# Editing an antibody against a Paracoccus DUF2218 protein

The target, a DUF2218 domain-containing protein from Paracoccus: MISTARYPTPNASKYVQQLAKHFAHKIEVRAEADSAAFEMEAGSVRLRAEDGTFVARVEAEDAKGIINLRYVIDKHLVIFAFRDGFTGLEWRMADD

The starting antibody Fv, with heavy (HC) and light (LC) chains each numbered sequentially: VH: QITLKESGPTLVKPTQTLTLTCTVSGFSVKRFDVHWIRQPPGKALEWLGVIFRSDKKKYNAAFMSRLTITKDNSKNQVVLTMNNMDPVDTATYYCARLDLLVMEFAYWGQGTLVTVSS VL: DIQMTQSPSSLSASVGDRVTITCKASQDIYNELAWYQQKPGKAPKLLIYDAINRHTGVPDRFSGSGYGTDFTFTISSLQPEDIATYFCQQSNERPFTFGQGTKLEIK

Co-folded model of the target and the binder:
């Protein structure tokens, strides 16, 4: 199962880097200038900054895994994006 | 059931090399990182290092000159090697794994006490 | 490295007492703090993660609070089986660092 979210912000690249740095203290993270990728117990996470848009993609075996991955991203992003008035990503289910 | 178990010598002489093996079951070292943590008697725990699922390693700077962590994916084993042991290295040695849902050490081996006697 | 300073180093209390242990980080660790219980000769057991959340199967008499640098662990009503050493650990950055522990004894 796949879920995606898009969040328009001029800080998209900054948030990708802040999340990548934060998770890299605990797990292995592959990071580039505008992207980050890592594996969680519930599944995989892919983050990108695309033309002023923060983009997240999570993949898991089931809905419980999707919910866990969404939570992990949202709970950390809110720390960095507080000044944007951020209250959570708008997640969508996607076709494989 | 997730388990980790440390094995190796319990007595080492100063200057010798310590080798400990962590054997895991209920998960694969191909998919999960394994950490080494030690506890000197009556003192705080000390994080030594991690071997990632990718075989990349990170070590505590205080130990990195003497410390090597390796693994064998087919045996589901992680190996700690620490050179030039000293009596201050007397400690219980643990291998441990994060619970990635909570991002904290939820899974620990029973520990093995290593005594370094001069 | 982030230094974790824990107090008290030892504590004696009666069954039913409220027990409070504190932990201070040398720099901001946000909520990236865990509390562990360690019984003699045993591996640590995770009790609290993210400073305030009980891990699965942990009784509700165990709680945590705090954010930033100052953290508190509380046992609301001490039970005989709670004899152990309790310690905090920051997971905000490597190397992960631990408090020296509080040895809890029951009189």
């Amino acid at each position: 199962m796949i879920s995606t979210a898009r969040y328009p912000t001029p800080n998209a690249s900054k948030y990708v880097q802040q999340l990548a740095k934060h998770f890299a203290h605990k797990i292995e993270v592959r990071a580039e200038a505008d992207s980050a990728a890592f594996e969680m117990e519930a599944g995989s996470v892919r983050l990108r900054a695309e033309d002023g848009t923060f983009v997240a993609r999570v993949e898991a075996e089931d809905a419980k895994g999707i919910i866990n991955l969404r939570y992990v991203i949202d709970k950390h992003l809110v720390i960095f994006a507080f000044r944007d008035g951020f209250t959570g990503l708008e997640w969508r289910m996607a076709d494989d | 059931q997730i388990t980790l178990k440390e094995s190796g010598p319990t007595l080492v002489k100063p200057t010798q090399t310590l080798t400990l093996t962590c054997t895991v079951s209920g998960f694969s070292v191909k998919r999960f990182d394994v950490h080494w943590i030690r506890q000197p008697p009556g003192k705080a725990l000390e994080w030594l290092g991690v071997i990632f699922r990718s075989d990349k390693k990170k070590y505590n700077a205080a130990f990195m000159s003497r410390l090597t962590i390796t693994k064998d994916n087919s045996k589901n084993q992680v190996v700690l090697t620490m050179n030039n042991m000293d009596p201050v290295d007397t400690a219980t040695y643990y291998c441990a794994r994060l619970d990635l849902l909570v991002m904290e050490f939820a899974y620990w081996g029973q520990g093995t006490l290593v005594t370094v006697s001069s | 490295d982030i230094q974790m300073t824990q107090s008290p180093s030892s504590l004696s209390a009666s069954v039913g007492d409220r027990v409070t242990i504190t932990c201070k980080a040398s720099q901001d660790i946000y909520n990236e703090l865990a509390w562990y219980q360690q019984k003699p000769g045993k591996a640590p057991k995770l009790l609290i993660y993210d400073a305030i959340n009980r891990h699965t199967g942990v009784p509700d008499r165990f709680s945590g609070s705090g954010y930033g640098t100052d953290f508190t662990f509380t046992i609301s009503s001490l039970q005989p089986e709670d004899i152990a050493t309790y310690f905090c650990q920051q997971s905000n950055e490597r190397p992960f660092t631990f408090g020296q522990g509080t040895k809890l004894e029951i009189k």

Every structure and effect on binding here is predicted by computer, not measured.

1. What does HC R53N/LC E93Y do to the starting design, our template? HC Arg53 rests against target Glu39, and LC Glu93 against target His25. Result: The predicted effect is negative. Tyr93 still meets His25, but Asn53 leaves Glu39 and only grazes target Glu28. Removing a positive charge near two acids may be the cost.

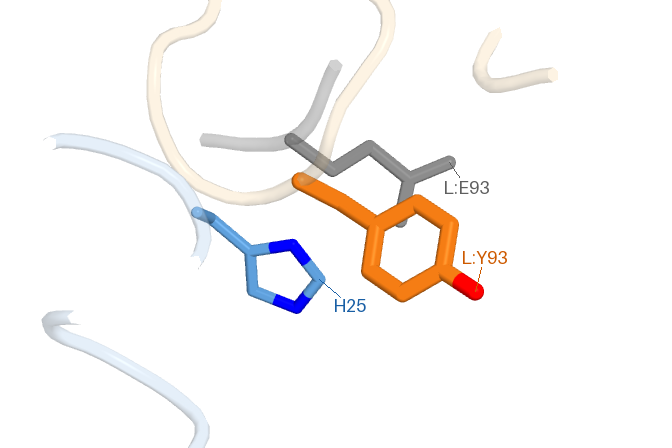
LC E93Y beside target His25, with the old side chain gray, the new one orange and target residues blue. Throughout, dashed lines are the polar contacts of just the one model drawn; the description keeps to bonds found in a majority of the models.

2. What about LC R94S/F96D? Arg94 lies against target His25 and hydrogen-bonds to the backbone of Ala24 and His25, while Phe96 leans on target Lys26. Result: This mutant has a negative predicted effect. It cannot be placed reliably on the target, so there are no new contacts to explain why.

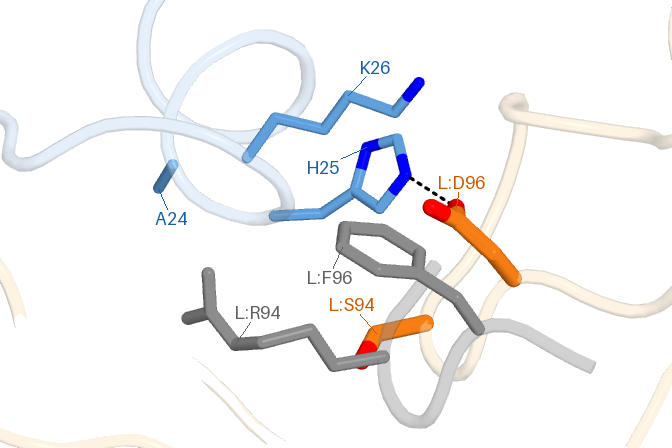
LC R94S/F96D with target Ala24, His25 and Lys26.

3. How does HC V102I/LC R94T fare? HC Val102 has no lasting target contact, and LC Arg94 holds the target backbone at Ala24 and His25. Result: The predicted effect is strongly positive, and this mutant becomes the template. Thr94 nestles against His25, with backbone and side-chain hydrogen bonding, while Ile102 just brushes target Lys75. HC Lys58 now bonds to the Ala24 backbone, HC Leu101 reaches target Tyr71, and HC Asp99 no longer sits near the like-charged target Glu41. The compact threonine may let the loops settle better, though either edit could be responsible.

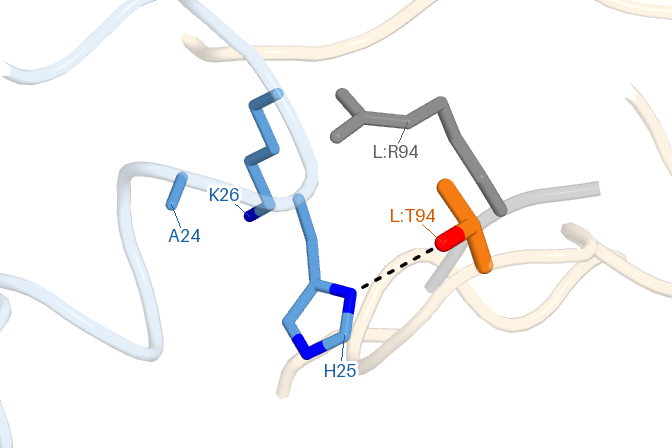
LC R94T with target Ala24, His25 and Lys26.

4. What comes of HC M103L/LC N53S? In the template, HC Met103 lies among target Phe23, Lys26, Ile27 and Met40, while LC Asn53 makes no consistent contact. Result: Negative is the predicted effect here. Leu103 keeps those neighbors except Ile27. LC Asp50 gains a hydrogen bond to target Tyr71, but HC Leu101 leaves that ring, and target Glu41 loses HC Phe32 and again lies near HC Asp99. These wider shifts may matter more than the leucine itself.

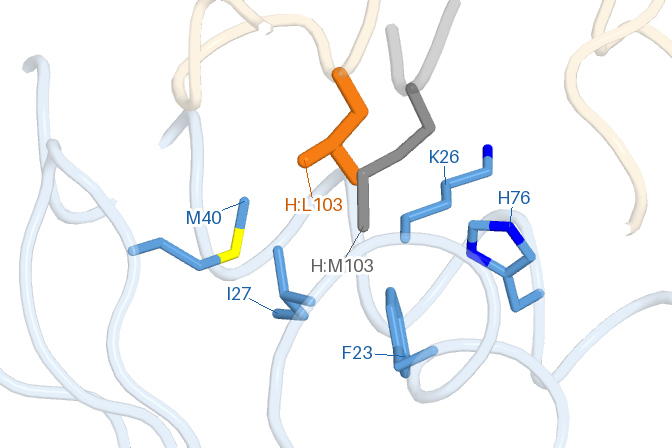
HC M103L among target Phe23, Lys26, Ile27, Met40 and His76.

5. What happens with LC Y30N/F96V? Tyr30 sits against target Ile79, and Phe96 now only skims target His25 and Lys26. Result: The predicted effect is strongly negative. Asn30 still meets Ile79, while Val96 has no stable contact. A polar amide is probably a poor partner for isoleucine, and the Phe96 ring may support the surrounding loops.

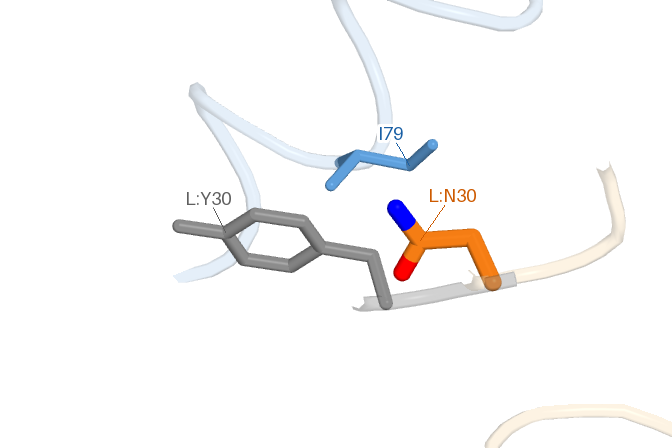
LC Y30N beside target Ile79.

6. How do the conservative edits LC Y30F/D50E play out? Tyr30 touches target Ile79, and Asp50 forms a salt bridge with target Lys75. Result: Together they have a negative predicted effect. Both contacts survive, and Glu50 adds packing against Lys75 and a hydrogen bond to target Tyr71. HC Asp99 moves near target Glu41, a possible repulsion, but the contacts offer no clear explanation.

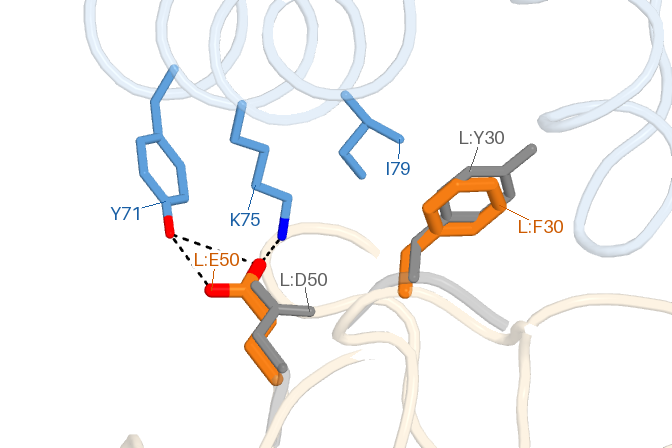
LC Y30F/D50E with target Tyr71, Lys75 and Ile79.

7. What does HC F32Y/R53K change? Phe32 lies against target Glu41, and Arg53 lightly touches target Glu28 and Glu39. Result: The effect is predicted to be negative. Lys53 behaves much like the arginine, while Tyr32 hydrogen-bonds to Glu41. HC Arg97 loses its salt bridge to that glutamate, and HC Leu100 leaves target Met40. The new hydroxyl may disturb the arrangement around Glu41.

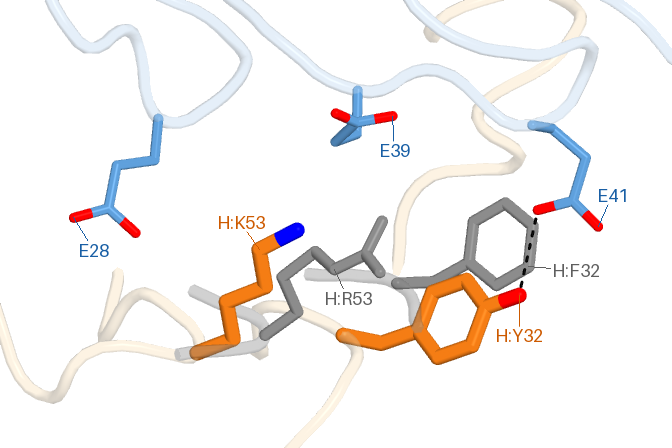
HC F32Y/R53K with target Glu28, Glu39 and Glu41.

8. And HC L100I/LC E93N? HC Leu100 fits against target Met40 and Glu41, and LC Glu93 against target His25. Result: For this pair, the predicted effect is negative. Asn93 adds a hydrogen bond to His25, but Ile100 makes only glancing contacts. The HC Arg97 salt bridge disappears, as does the backbone hydrogen bond between LC Ser91 and target Lys26. Isoleucine branches closer to the backbone than leucine, which may spoil the fit.

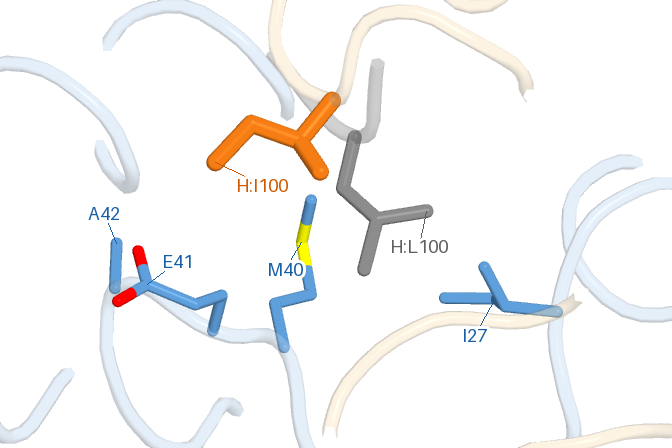
HC L100I with target Ile27, Met40, Glu41 and Ala42.

9. Where does HC S54T/LC S91G lead? HC Ser54 hydrogen-bonds to target Glu28, and LC Ser91 has its backbone bond to target Lys26. Result: A large negative effect is predicted. Both bonds persist and Lys26 even gains partners, although HC Met103 loses target Ile27. The contacts do not account for so large a change, but glycine may loosen its loop.

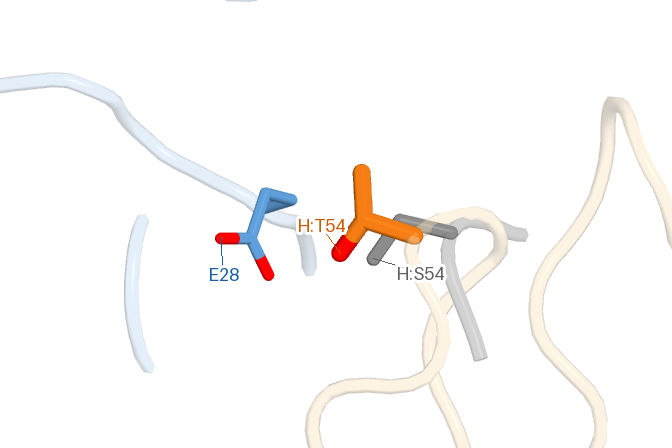
HC S54T beside target Glu28.

10. What follows from HC R97K/I102D? Arg97 pairs with target Glu41, and Ile102 grazes target Lys75. Result: The predicted effect comes out negative. Lys97 retains the salt bridge, while Asp102 forms none with Lys75 despite its opposite charge. HC Leu101 gains a backbone bond to Lys75, and HC Met103 loses target Ile27. Lysine may replace arginine imperfectly, or the aspartate may shed water without gaining a partner.

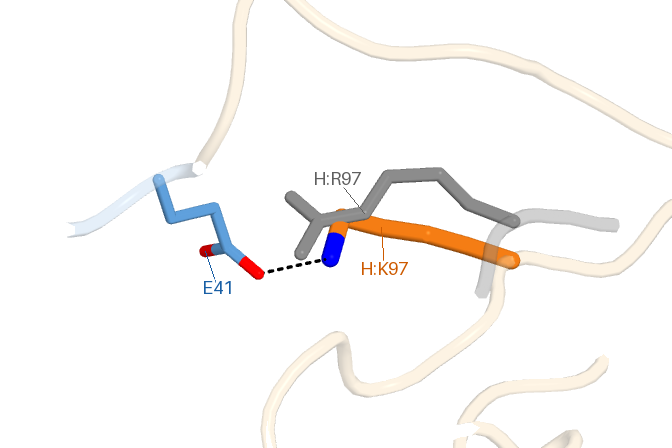
HC R97K beside target Glu41.

11. How does the template respond to HC F52Y/L98E? Phe52 covers target Ile27 and Glu28, and Leu98 lies along target Lys26. Result: The predicted effect is sharply negative. No dependable bound arrangement emerges, so the cause is uncertain. One guess is that position 98 needs a nonpolar side chain, even beside a lysine, whose long stem is hydrocarbon.

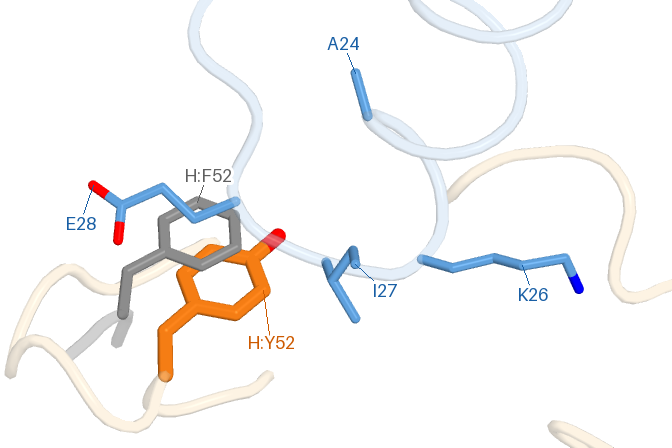
HC F52Y with target Ala24, Lys26, Ile27 and Glu28.

12. What about LC Y30I/E32Q? Tyr30 contacts target Ile79, while Glu32 touches and hydrogen-bonds to target His22 and forms a salt bridge with target Lys26. Result: With a large positive predicted effect, this mutant becomes the template. Ile30 stays on Ile79, and Gln32 keeps the His22 contacts while hydrogen-bonding to Lys26. The two isoleucines may fit well together, and a neutral amide is generally cheaper to bury than an acid. Neither edit is tested alone.

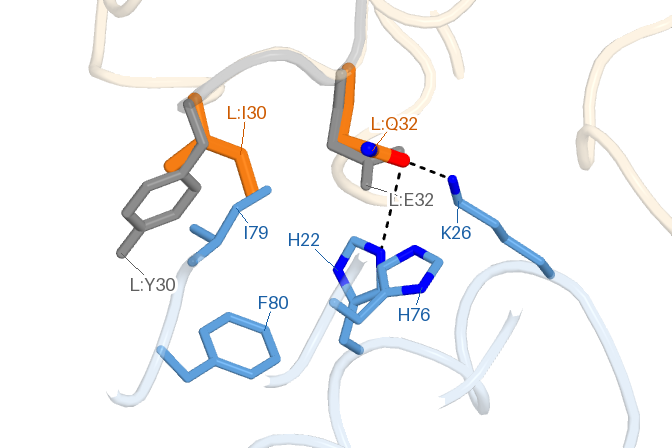
LC Y30I/E32Q with target His22, Lys26, His76, Ile79 and Phe80.

13. What do the larger side chains of HC F32Y/L101W do? Phe32 rests on target Glu41, and Leu101 on target Asn68 and Tyr71. Result: Their predicted effect is strongly negative. Tyr32 adds a hydrogen bond to Glu41. Trp101 keeps Asn68 but trades Tyr71 for target Glu41, Ala42 and Lys64, and LC Gln32 loses its bond to target His22. The bulky ring may displace the loop, though the tyrosine could also contribute.

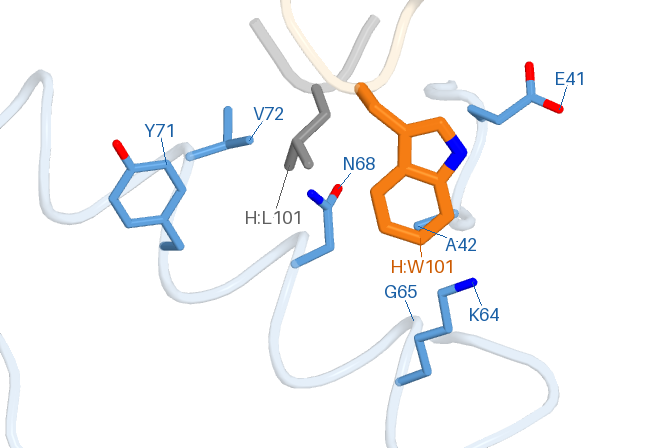
HC L101W with target residues including Glu41, Ala42, Lys64, Asn68 and Tyr71.

14. How does HC L101H/LC S91K compare? HC Leu101 spans target Asn68 and Tyr71, and LC Ser91 makes a backbone bond with target Lys26. Result: The prediction is a large negative effect. His101 touches Asn68 and target Glu41 but, like tryptophan, misses Tyr71. Lys91 keeps the backbone bond and presses against Lys26. Losing Tyr71 and crowding two positive charges are both plausible costs.

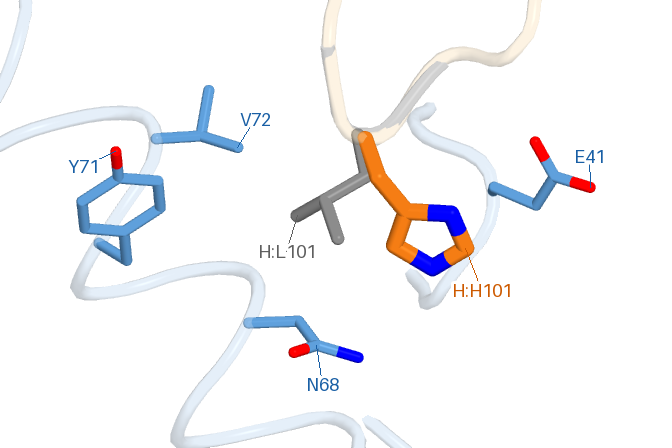
HC L101H with target Glu41, Asn68, Tyr71 and Val72.

15. What happens with HC F52Y/M103L? Phe52 lies over target Ile27 and Glu28, and Met103 now touches target Phe23, Lys26 and Met40. Result: The predicted effect is roughly neutral, and the template stays. Tyr52 keeps the same partners, Leu103 loses Met40, and LC Ser91 gains a hydrogen bond to Lys26. Both edits seem tolerated here, which suggests HC L98E was the main problem in mutant 11.

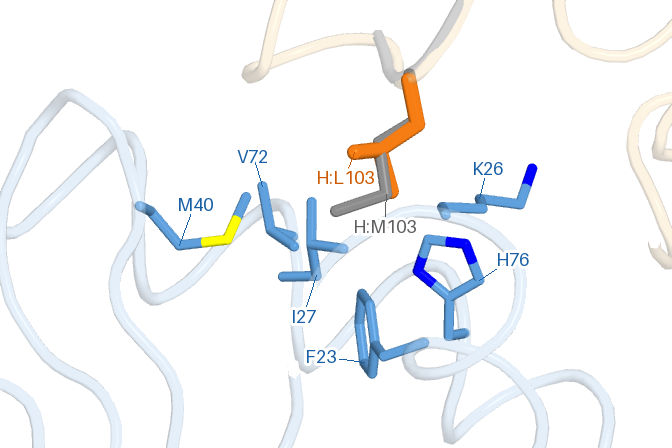
HC M103L among target Phe23, Lys26, Ile27, Met40, Val72 and His76.

The best design is mutant 12, which carries HC V102I and LC Y30I/E32Q/R94T. Its modelled interface is confident, and the predicted effect relative to the start is strongly positive.

Its sequence: VH: QITLKESGPTLVKPTQTLTLTCTVSGFSVKRFDVHWIRQPPGKALEWLGVIFRSDKKKYNAAFMSRLTITKDNSKNQVVLTMNNMDPVDTATYYCARLDLLIMEFAYWGQGTLVTVSS VL: DIQMTQSPSSLSASVGDRVTITCKASQDIINQLAWYQQKPGKAPKLLIYDAINRHTGVPDRFSGSGYGTDFTFTISSLQPEDIATYFCQQSNETPFTFGQGTKLEIK

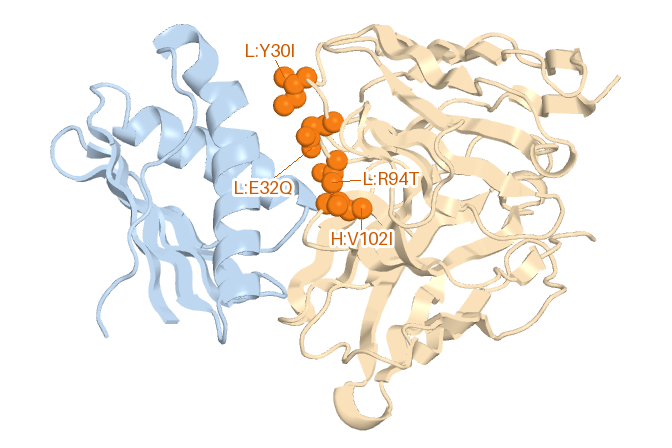
The final complex, with the target pale blue, the binder pale orange and side chains that differ from the start as orange spheres.

What does this target want from a binder? Around target His22, His25 and Lys26, the predictions favor neutral hydrogen-bonding side chains, LC Gln32 and Thr94, along with nonpolar LC Ile30 against target Ile79. These edits and HC Ile102 arrive in pairs, so their individual shares are unknown.

The predictions also favor keeping the hydrophobic HC loop: Leu98 on target Lys26, Leu100 on Met40 and Glu41, Leu101 on Asn68 and Tyr71, and methionine, or possibly leucine, at 103 against Phe23. Aromatic rings suit HC 52 and LC 96, and phenylalanine suits HC 32. Charged partners complete the modelled interface, with HC Arg97 for target Glu41, HC Lys56 (helped by Ser54) for target Glu28, and LC Asp50 for target Lys75.

Judging from paired edits, the predictions disfavor rings at HC 101, acids at HC 98 or 102, isoleucine at HC 100, and replacing LC Ser91 or Phe96. An extra hydrogen bond is no guarantee, since several mutants gain one and are still predicted to bind less well.